# Editing a nanobody against acireductone dioxygenase

The nanobody covers a patch of acireductone dioxygenase where a strand offers its backbone for hydrogen bonding, and nearby helices and loops present both hydrophobic and charged side chains.

Target sequence: MVWAWYMDDSCEDQRKPHRLQPEQPVTLEQLRALGVHSYTLDADNYETDPALAKIRKENNYTWMDIINIHKDTLPNYEEKLKIFYEEHLHLDDEIRYILEGSGYFDVRGKDERWIRISMQKGDLITLPAGIYHRFTLDENEQDVPELLPVLSGSAVHCSAFG

Starting binder: DVQLVESGGGLVQAGGSLRLSCAASGFTFRHTSMYWGRQAPGKGREWVSGISLDGEGAAYASSVKGRFTISRDNAKNTLYLQMNNLKPEDTALYYCVKPAFGLDGGRDVLRDDDYWGQGTQVTVSS

Backbone model:
Amino acid sequence: MVWAWYMDDSCEDQRKPHRLQPEQPVTLEQLRALGVHSYTLDADNYETDPALAKIRKENNYTWMDIINIHKDTLPNYEEKLKIFYEEHLHLDDEIRYILEGSGYFDVRGKDERWIRISMQKGDLITLPAGIYHRFTLDENEQDVPELLPVLSGSAVHCSAFG
Amino acid sequence: DVQLVESGGGLVQAGGSLRLSCAASGFTFRHTSMYWGRQAPGKGREWVSGISLDGEGAAYASSVKGRFTISRDNAKNTLYLQMNNLKPEDTALYYCVKPAFGLDGGRDVLRDDDYWGQGTQVTVSS
Repeated sequence: MVWAWYMDDSCEDQRKPHRLQPEQPVTLEQLRALGVHSYTLDADNYETDPALAKIRKENNYTWMDIINIHKDTLPNYEEKLKIFYEEHLHLDDEIRYILEGSGYFDVRGKDERWIRISMQKGDLITLPAGIYHRFTLDENEQDVPELLPVLSGSAVHCSAFG
Repeated sequence: DVQLVESGGGLVQAGGSLRLSCAASGFTFRHTSMYWGRQAPGKGREWVSGISLDGEGAAYASSVKGRFTISRDNAKNTLYLQMNNLKPEDTALYYCVKPAFGLDGGRDVLRDDDYWGQGTQVTVSS
């Protein structure tokens, strides 16, 4: 299950929680009001999971990839981590789904404040077209072996990394 | 070690057809989107087509759309390109490509750190 909160404005390590004091949690209903829908699915059986298949079919998410974010297997690892954390948007709806490990997906709220979404194995979020977002590893295990970017069947023109 | 071995190239007359195959090993093929790229004599590398890991999504360069069909067989770790209505402009060395990076889909982009096979020559005579 995802957990979300408004971020502080600290310039500390991006992998820290960045919770406000006192903490300002963000509910699933608040995320839904931004068009961000969350699910908890069976990541170990994603290939045959009818719940994932339903989400993909209902949203026309025809393109799917899996990425392992690990220092030893991801070429240009440090440069790519910086690119992941740059604020960006896409013209198509997207899925982010954690198959192993954990991480943070940040989204802009309606007041332009950053909302940090903590995601664990089995957590899936949909990101509506046009929402500003970014990704970072957290302070847990450094191996986030698989992220699953699922895009609509429309042509997508993203800036190439590097 | 990632290994990509292309086959099925050859000499064909304009309007003809060929089917390319790529045998993949050294990685979990069913978890990876795959591309076809090509390089014509004296030209840079060109992205031709891509397919999502489960085959549900496919994309094509405008120069081949409607004539080429990408497909995959995850049980056989094999990528395919069916090429119909071939033109002399399609003459090139055709490469099977495993993208090194796919967080944002990565489709229609060839990168220096992608994995490339040795290629199979396709020659289309007029």

All structures and outcomes here are computed, not measured. Numbering is sequential along each chain rather than by an antibody scheme. Each round edits the working design, the best so far, and is compared with it.

## Round 1

Problem: How does predicted affinity change with Leu53Phe in CDR2?

Solution: It falls. Leu53 packs against target Met64, Asp65 and Ile66, pairing its backbone with that of Met64. With phenylalanine, the binder cannot be placed reliably, which suggests the ring fits poorly against this strand.

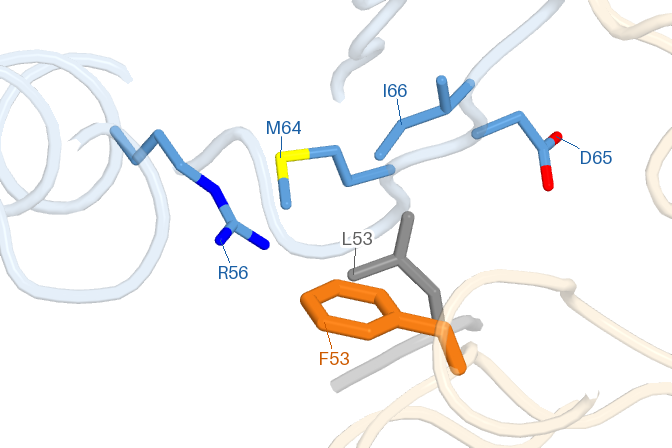
Leu53Phe, with the old side chain gray, the new one orange, and target Arg56, Met64, Asp65 and Ile66 blue. These views use one predicted model apiece and draw its polar contacts as dashes; the text goes by what most predictions agree on, which may be fewer bonds.

## Round 2

Problem: If Ala100Ser is made in CDR3, does predicted binding suffer?

Solution: No, it improves. Serine keeps alanine's packing against target Pro75 and adds a hydrogen bond to target Lys80. The hydroxyl probably gives that lysine a partner while adding little bulk. The edit joins the working design.

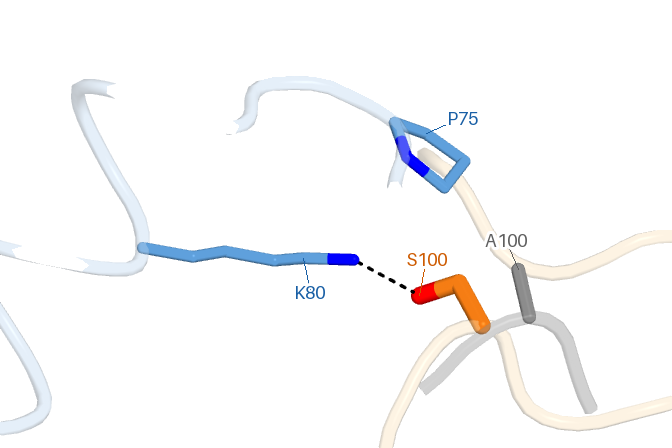
Ala100Ser beside target Pro75 and Lys80.

## Round 3

Problem: How does Ser33Ala in CDR1 compare with the working design in predicted affinity?

Solution: It matches closely and is not kept. Alanine trades a side-chain hydrogen bond to target Asp65 for packing, retaining the backbone bond and the contact with target Trp63. Elsewhere, binder Arg107 gains a bond to the backbone of target Ser154, while binder Asp104 leaves target His90. The hydroxyl appears dispensable.

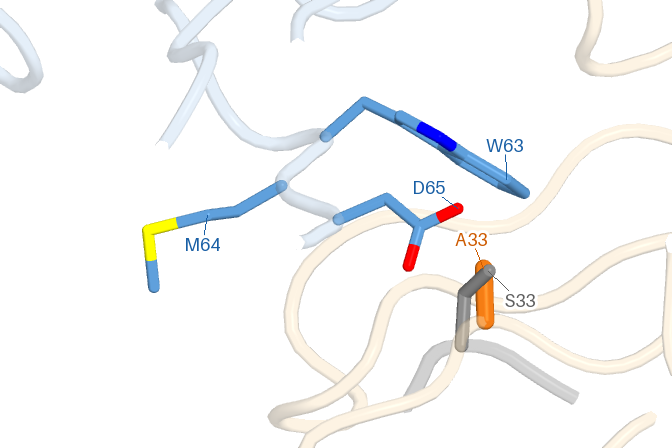
Ser33Ala beside target Trp63, Met64 and Asp65.

## Round 4

Problem: Is predicted affinity lower or higher after Asp113Leu in CDR3?

Solution: Much lower. Asp113 packs against target Pro75, hydrogen-bonds to Asn76 and forms a salt bridge with Lys80. Leucine can make neither polar interaction, a likely reason that no dependable complex emerges.

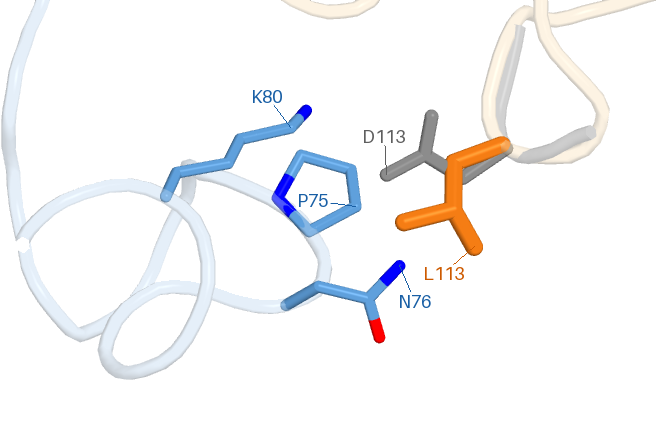
Asp113Leu laid onto the earlier pose, with target Pro75, Asn76 and Lys80.

## Round 5

Problem: Is modelled binding increased, decreased or unchanged by Asp104Thr/Gly105Thr in CDR3?

Solution: Decreased. Asp104 rests against target His90 and pairs with target Arg96, despite the target's like-charged Glu94 nearby. Thr104 instead meets target Phe84 and makes a backbone hydrogen bond to His90, which binder position 105 only grazes either way. The binder shifts, and its Phe101 loses target Ile67. The missing salt bridge may matter, but neither edit is tested alone.

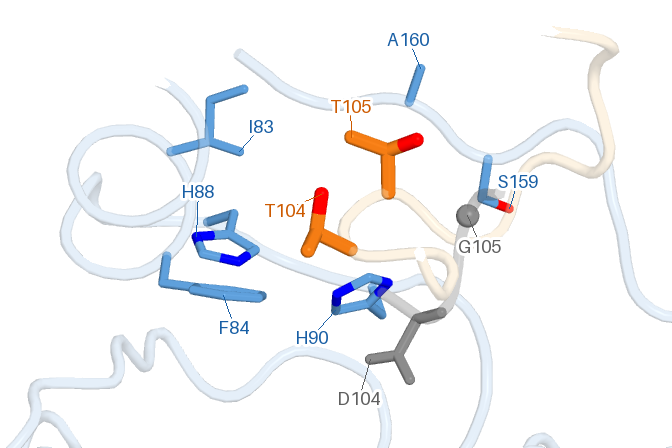
Asp104Thr/Gly105Thr, the old binder laid onto the new pose, with target Phe84, His88 and His90.

## Round 6

Problem: Would you expect Ser33Arg in CDR1 to help engage the target?

Solution: No, it is predicted to hinder binding severely. Serine sits against target Trp63 and bonds to Asp65, whereas the arginine variant finds no convincing placement. Since alanine is tolerated, crowding is a likelier cause than the lost hydroxyl.

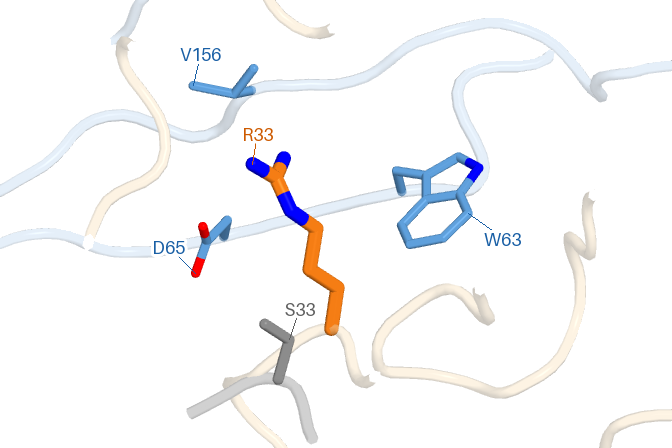
Ser33Arg beside target Trp63, Asp65 and Val156.

## Round 7

Problem: How does predicted affinity change with Asp108Val in CDR3?

Solution: It holds steady, and Asp108 stays. Aspartate only brushes target Cys158 and Ser159, and valine makes no lasting contact. As the binder shifts, Ser100 gains a backbone bond to target Lys80 and Phe101 reaches target Ile83, but Arg107 leaves target Trp63. These changes may cancel out.

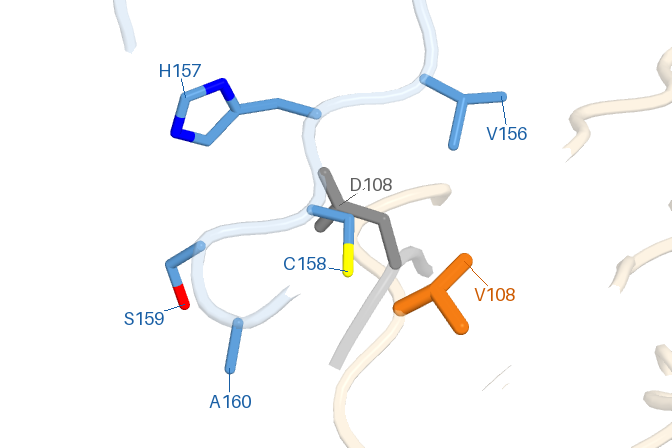
Asp108Val beside target His157, Cys158 and Ser159.

## Round 8

Problem: If Leu103Ile is made in CDR3, does predicted binding suffer?

Solution: No, it stays level, and leucine remains. Packing against target Phe84 gives way to glancing contacts with Phe84 and Pro149, so the exact fit of this side chain seems to matter little.

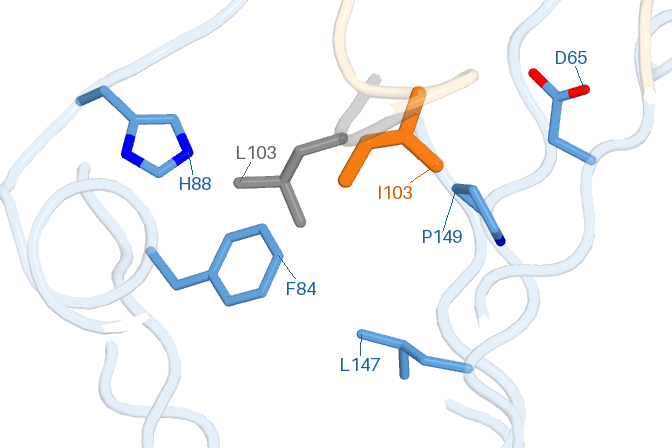
Leu103Ile beside target Phe84 and Pro149.

## Round 9

Problem: How does Ser52Asn/Arg107Tyr, spanning CDR2 and CDR3, compare with the working design in predicted affinity?

Solution: It falls far short. Both original residues lie against target Trp63, and the variant has no trustworthy pose. A larger amide or a rigid ring could disrupt the fit around that tryptophan, but their effects cannot be separated.

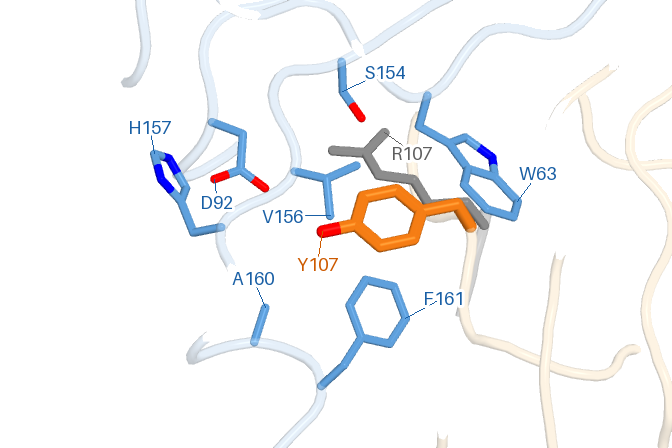
Arg107Tyr beside target Trp63, Asp92 and Ser154.

## Round 10

Problem: Is predicted affinity lower or higher after Asp113Gly in CDR3?

Solution: Much lower. Glycine removes the carboxylate that engages target Asn76 and Lys80, and the binder's placement becomes uncertain. With both leucine and glycine faring badly, the lost polar chemistry is a better explanation than size.

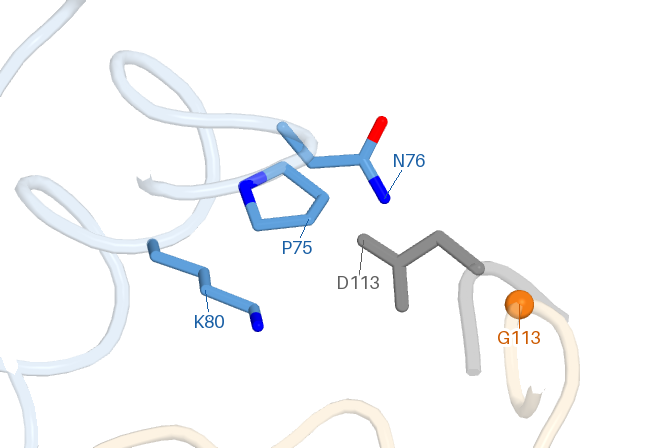
Asp113Gly beside target Pro75, Asn76 and Lys80.

## Round 11

Problem: With Ser100 now in the binder, is modelled binding increased, decreased or unchanged by Leu53Phe?

Solution: Sharply decreased. Leucine's fit along target Met64, Asp65 and Ile66 again gives way to an unreliable complex. The gain in CDR3 apparently cannot offset an aromatic ring here in CDR2.

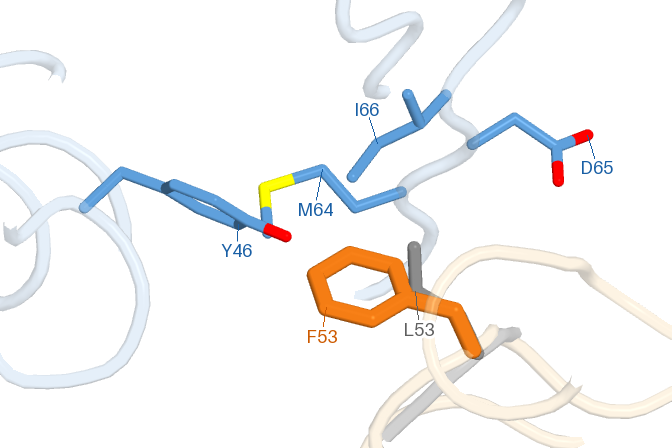
Leu53Phe beside target Tyr46, Met64, Asp65 and Ile66.

## Round 12

Problem: Would you expect Arg30Lys in CDR1 to help engage the target?

Solution: No, predicted engagement seems unaffected, and arginine stays. Lysine preserves the salt bridge to target Glu47, suggesting that either positive residue serves. Elsewhere in the binder, Ser100 gains a backbone bond to target Lys80, Leu103 meets target Ile67, and Asp104 loses target His90.

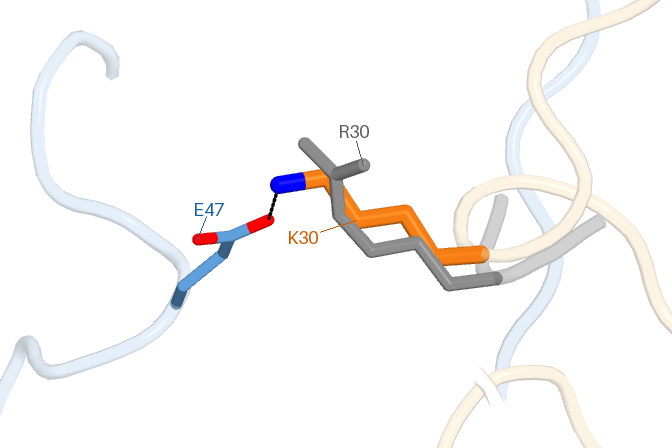
Arg30Lys beside target Glu47.

## Round 13

Problem: How does predicted affinity change with Glu56Ile/Gly102Pro, in CDR2 and CDR3?

Solution: It rises. Glu56 only skims target Arg56 and Thr62, and Gly102 has no consistent partner. In a shifted pose, Ile56 packs against Thr62, and Pro102 against target Asp65 and Ile67. Both add nonpolar surface, and proline may also stiffen its loop, though neither can be credited alone. Both join the working design.

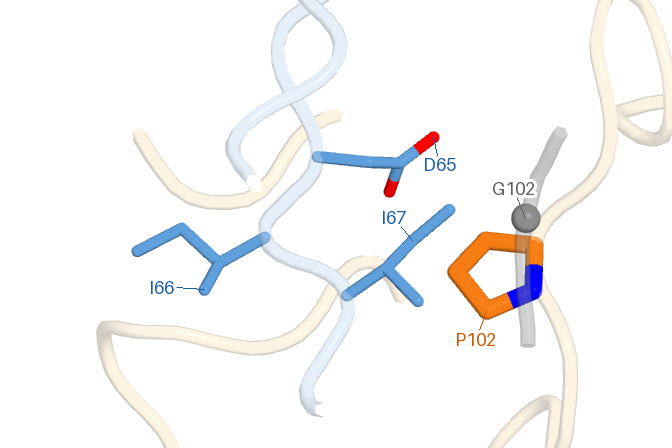
Gly102Pro beside target Asp65, Ile66 and Ile67.

## Round 14

Problem: If Arg111Tyr is made in CDR3, does predicted binding suffer?

Solution: Yes, it does. Arginine has no stable target contact, and tyrosine merely grazes target Ser159, Ala160 and Phe161, so the cost may be indirect. Binder Tyr35 gains packing with target Trp63, but binder His31, Ser100 and Arg107 lose contacts with target Glu47, Pro75 and Leu151, respectively.

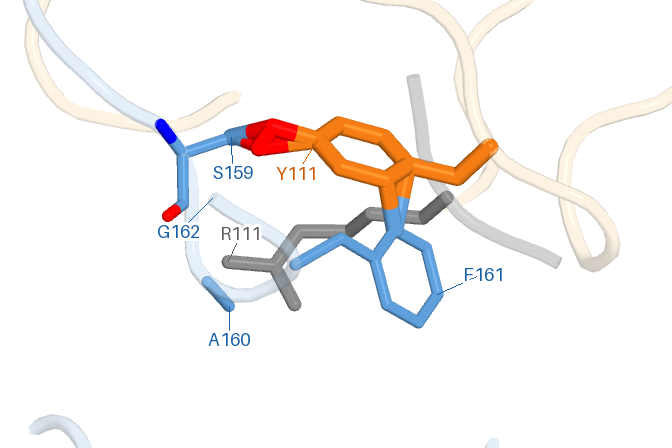
Arg111Tyr beside target Ser159, Ala160 and Phe161.

## Round 15

Problem: How does Ser52Arg in CDR2 compare with the working design in predicted affinity?

Solution: It falls far below. Serine tucks against target Trp63, while arginine yields no credible arrangement. There is probably too little room for a long, charged side chain.

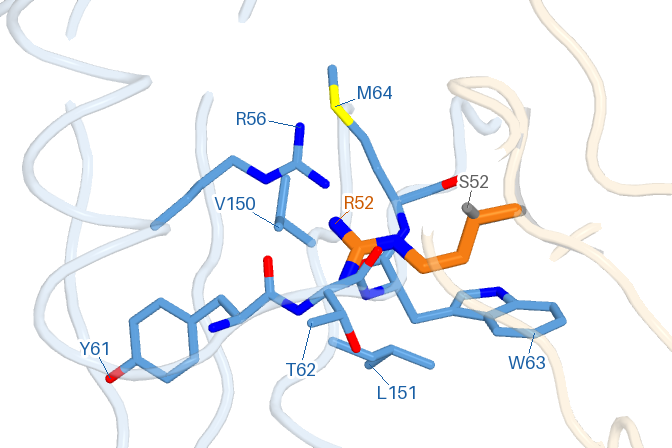
Ser52Arg laid onto the earlier pose, with target Thr62, Trp63 and Met64.

## Round 16

Problem: Is predicted affinity lower or higher after Arg30Met/Phe101Tyr, in CDR1 and CDR3?

Solution: Lower. Methionine gives up the salt bridge to target Glu47. Tyrosine keeps target Lys80 and Phe84 but exchanges Ile83 for Ile67. The binder shifts: Ser33 gains a backbone bond to target Asp65, His31 loses target Glu47, and Asp113 loses target Pro75. The missing charge, the added hydroxyl or both could be responsible.

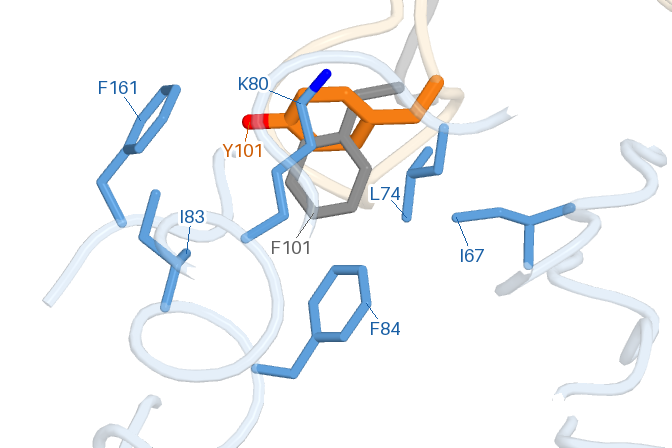
Phe101Tyr beside target Ile67, Lys80, Ile83 and Phe84.

## Round 17

Problem: Is modelled binding increased, decreased or unchanged by His31Arg in CDR1?

Solution: Increased. Arginine keeps histidine's hydrogen bond to target Tyr46 and its packing with target Ile66. It loses the bond to target Glu47 but now also lies against Tyr46, which may outweigh that loss, as arginine often packs well on aromatic rings. The edit is kept.

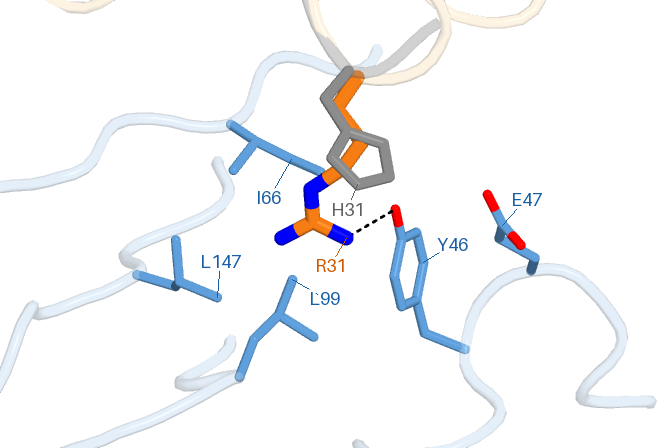
His31Arg beside target Tyr46, Glu47 and Ile66.

## What the target wants

The best design carries His31Arg/Glu56Ile/Ala100Ser/Gly102Pro. It is predicted to bind far better than the start, with moderate confidence in its interface.

Final binder: DVQLVESGGGLVQAGGSLRLSCAASGFTFRRTSMYWGRQAPGKGREWVSGISLDGIGAAYASSVKGRFTISRDNAKNTLYLQMNNLKPEDTALYYCVKPSFPLDGGRDVLRDDDYWGQGTQVTVSS

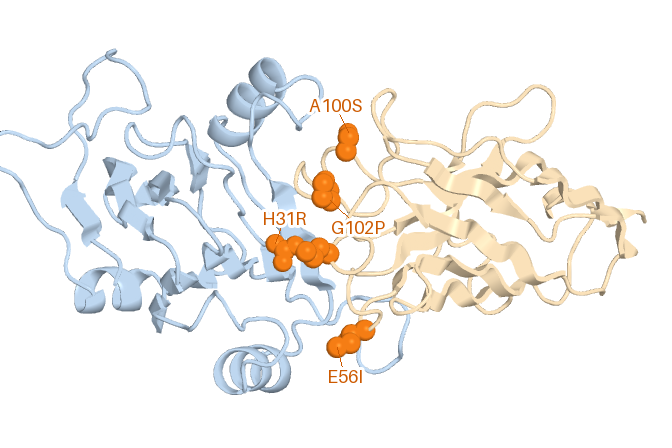
The final complex, with the target pale blue, the binder pale orange and the changed side chains as orange spheres.

Along the target's Thr62 to Ile67 stretch, the predictions favor a close fit. Binder Leu53 and Gly57 supply backbone hydrogen bonds, while binder Ile56 and Pro102, tested only together, add packing. Small residues suit binder positions 33 (serine or alanine) and 52 (serine).

Around target Lys80, they favor binder Asp113's carboxylate and Ser100's hydroxyl, with binder Phe101 covering target Ile67, Ile83 and Phe84. Elsewhere, they favor a positive residue at binder position 30 for target Glu47 and arginine at 31 for target Tyr46. Binder Asp54 pairs with target Arg56, though no edit tests it.

The predictions argue against arginine at binder positions 33 or 52, phenylalanine at 53, tyrosine at 111 and losing the acid at 113. They also disfavor Asp104Thr/Gly105Thr, Ser52Asn/Arg107Tyr and Arg30Met/Phe101Tyr as pairs.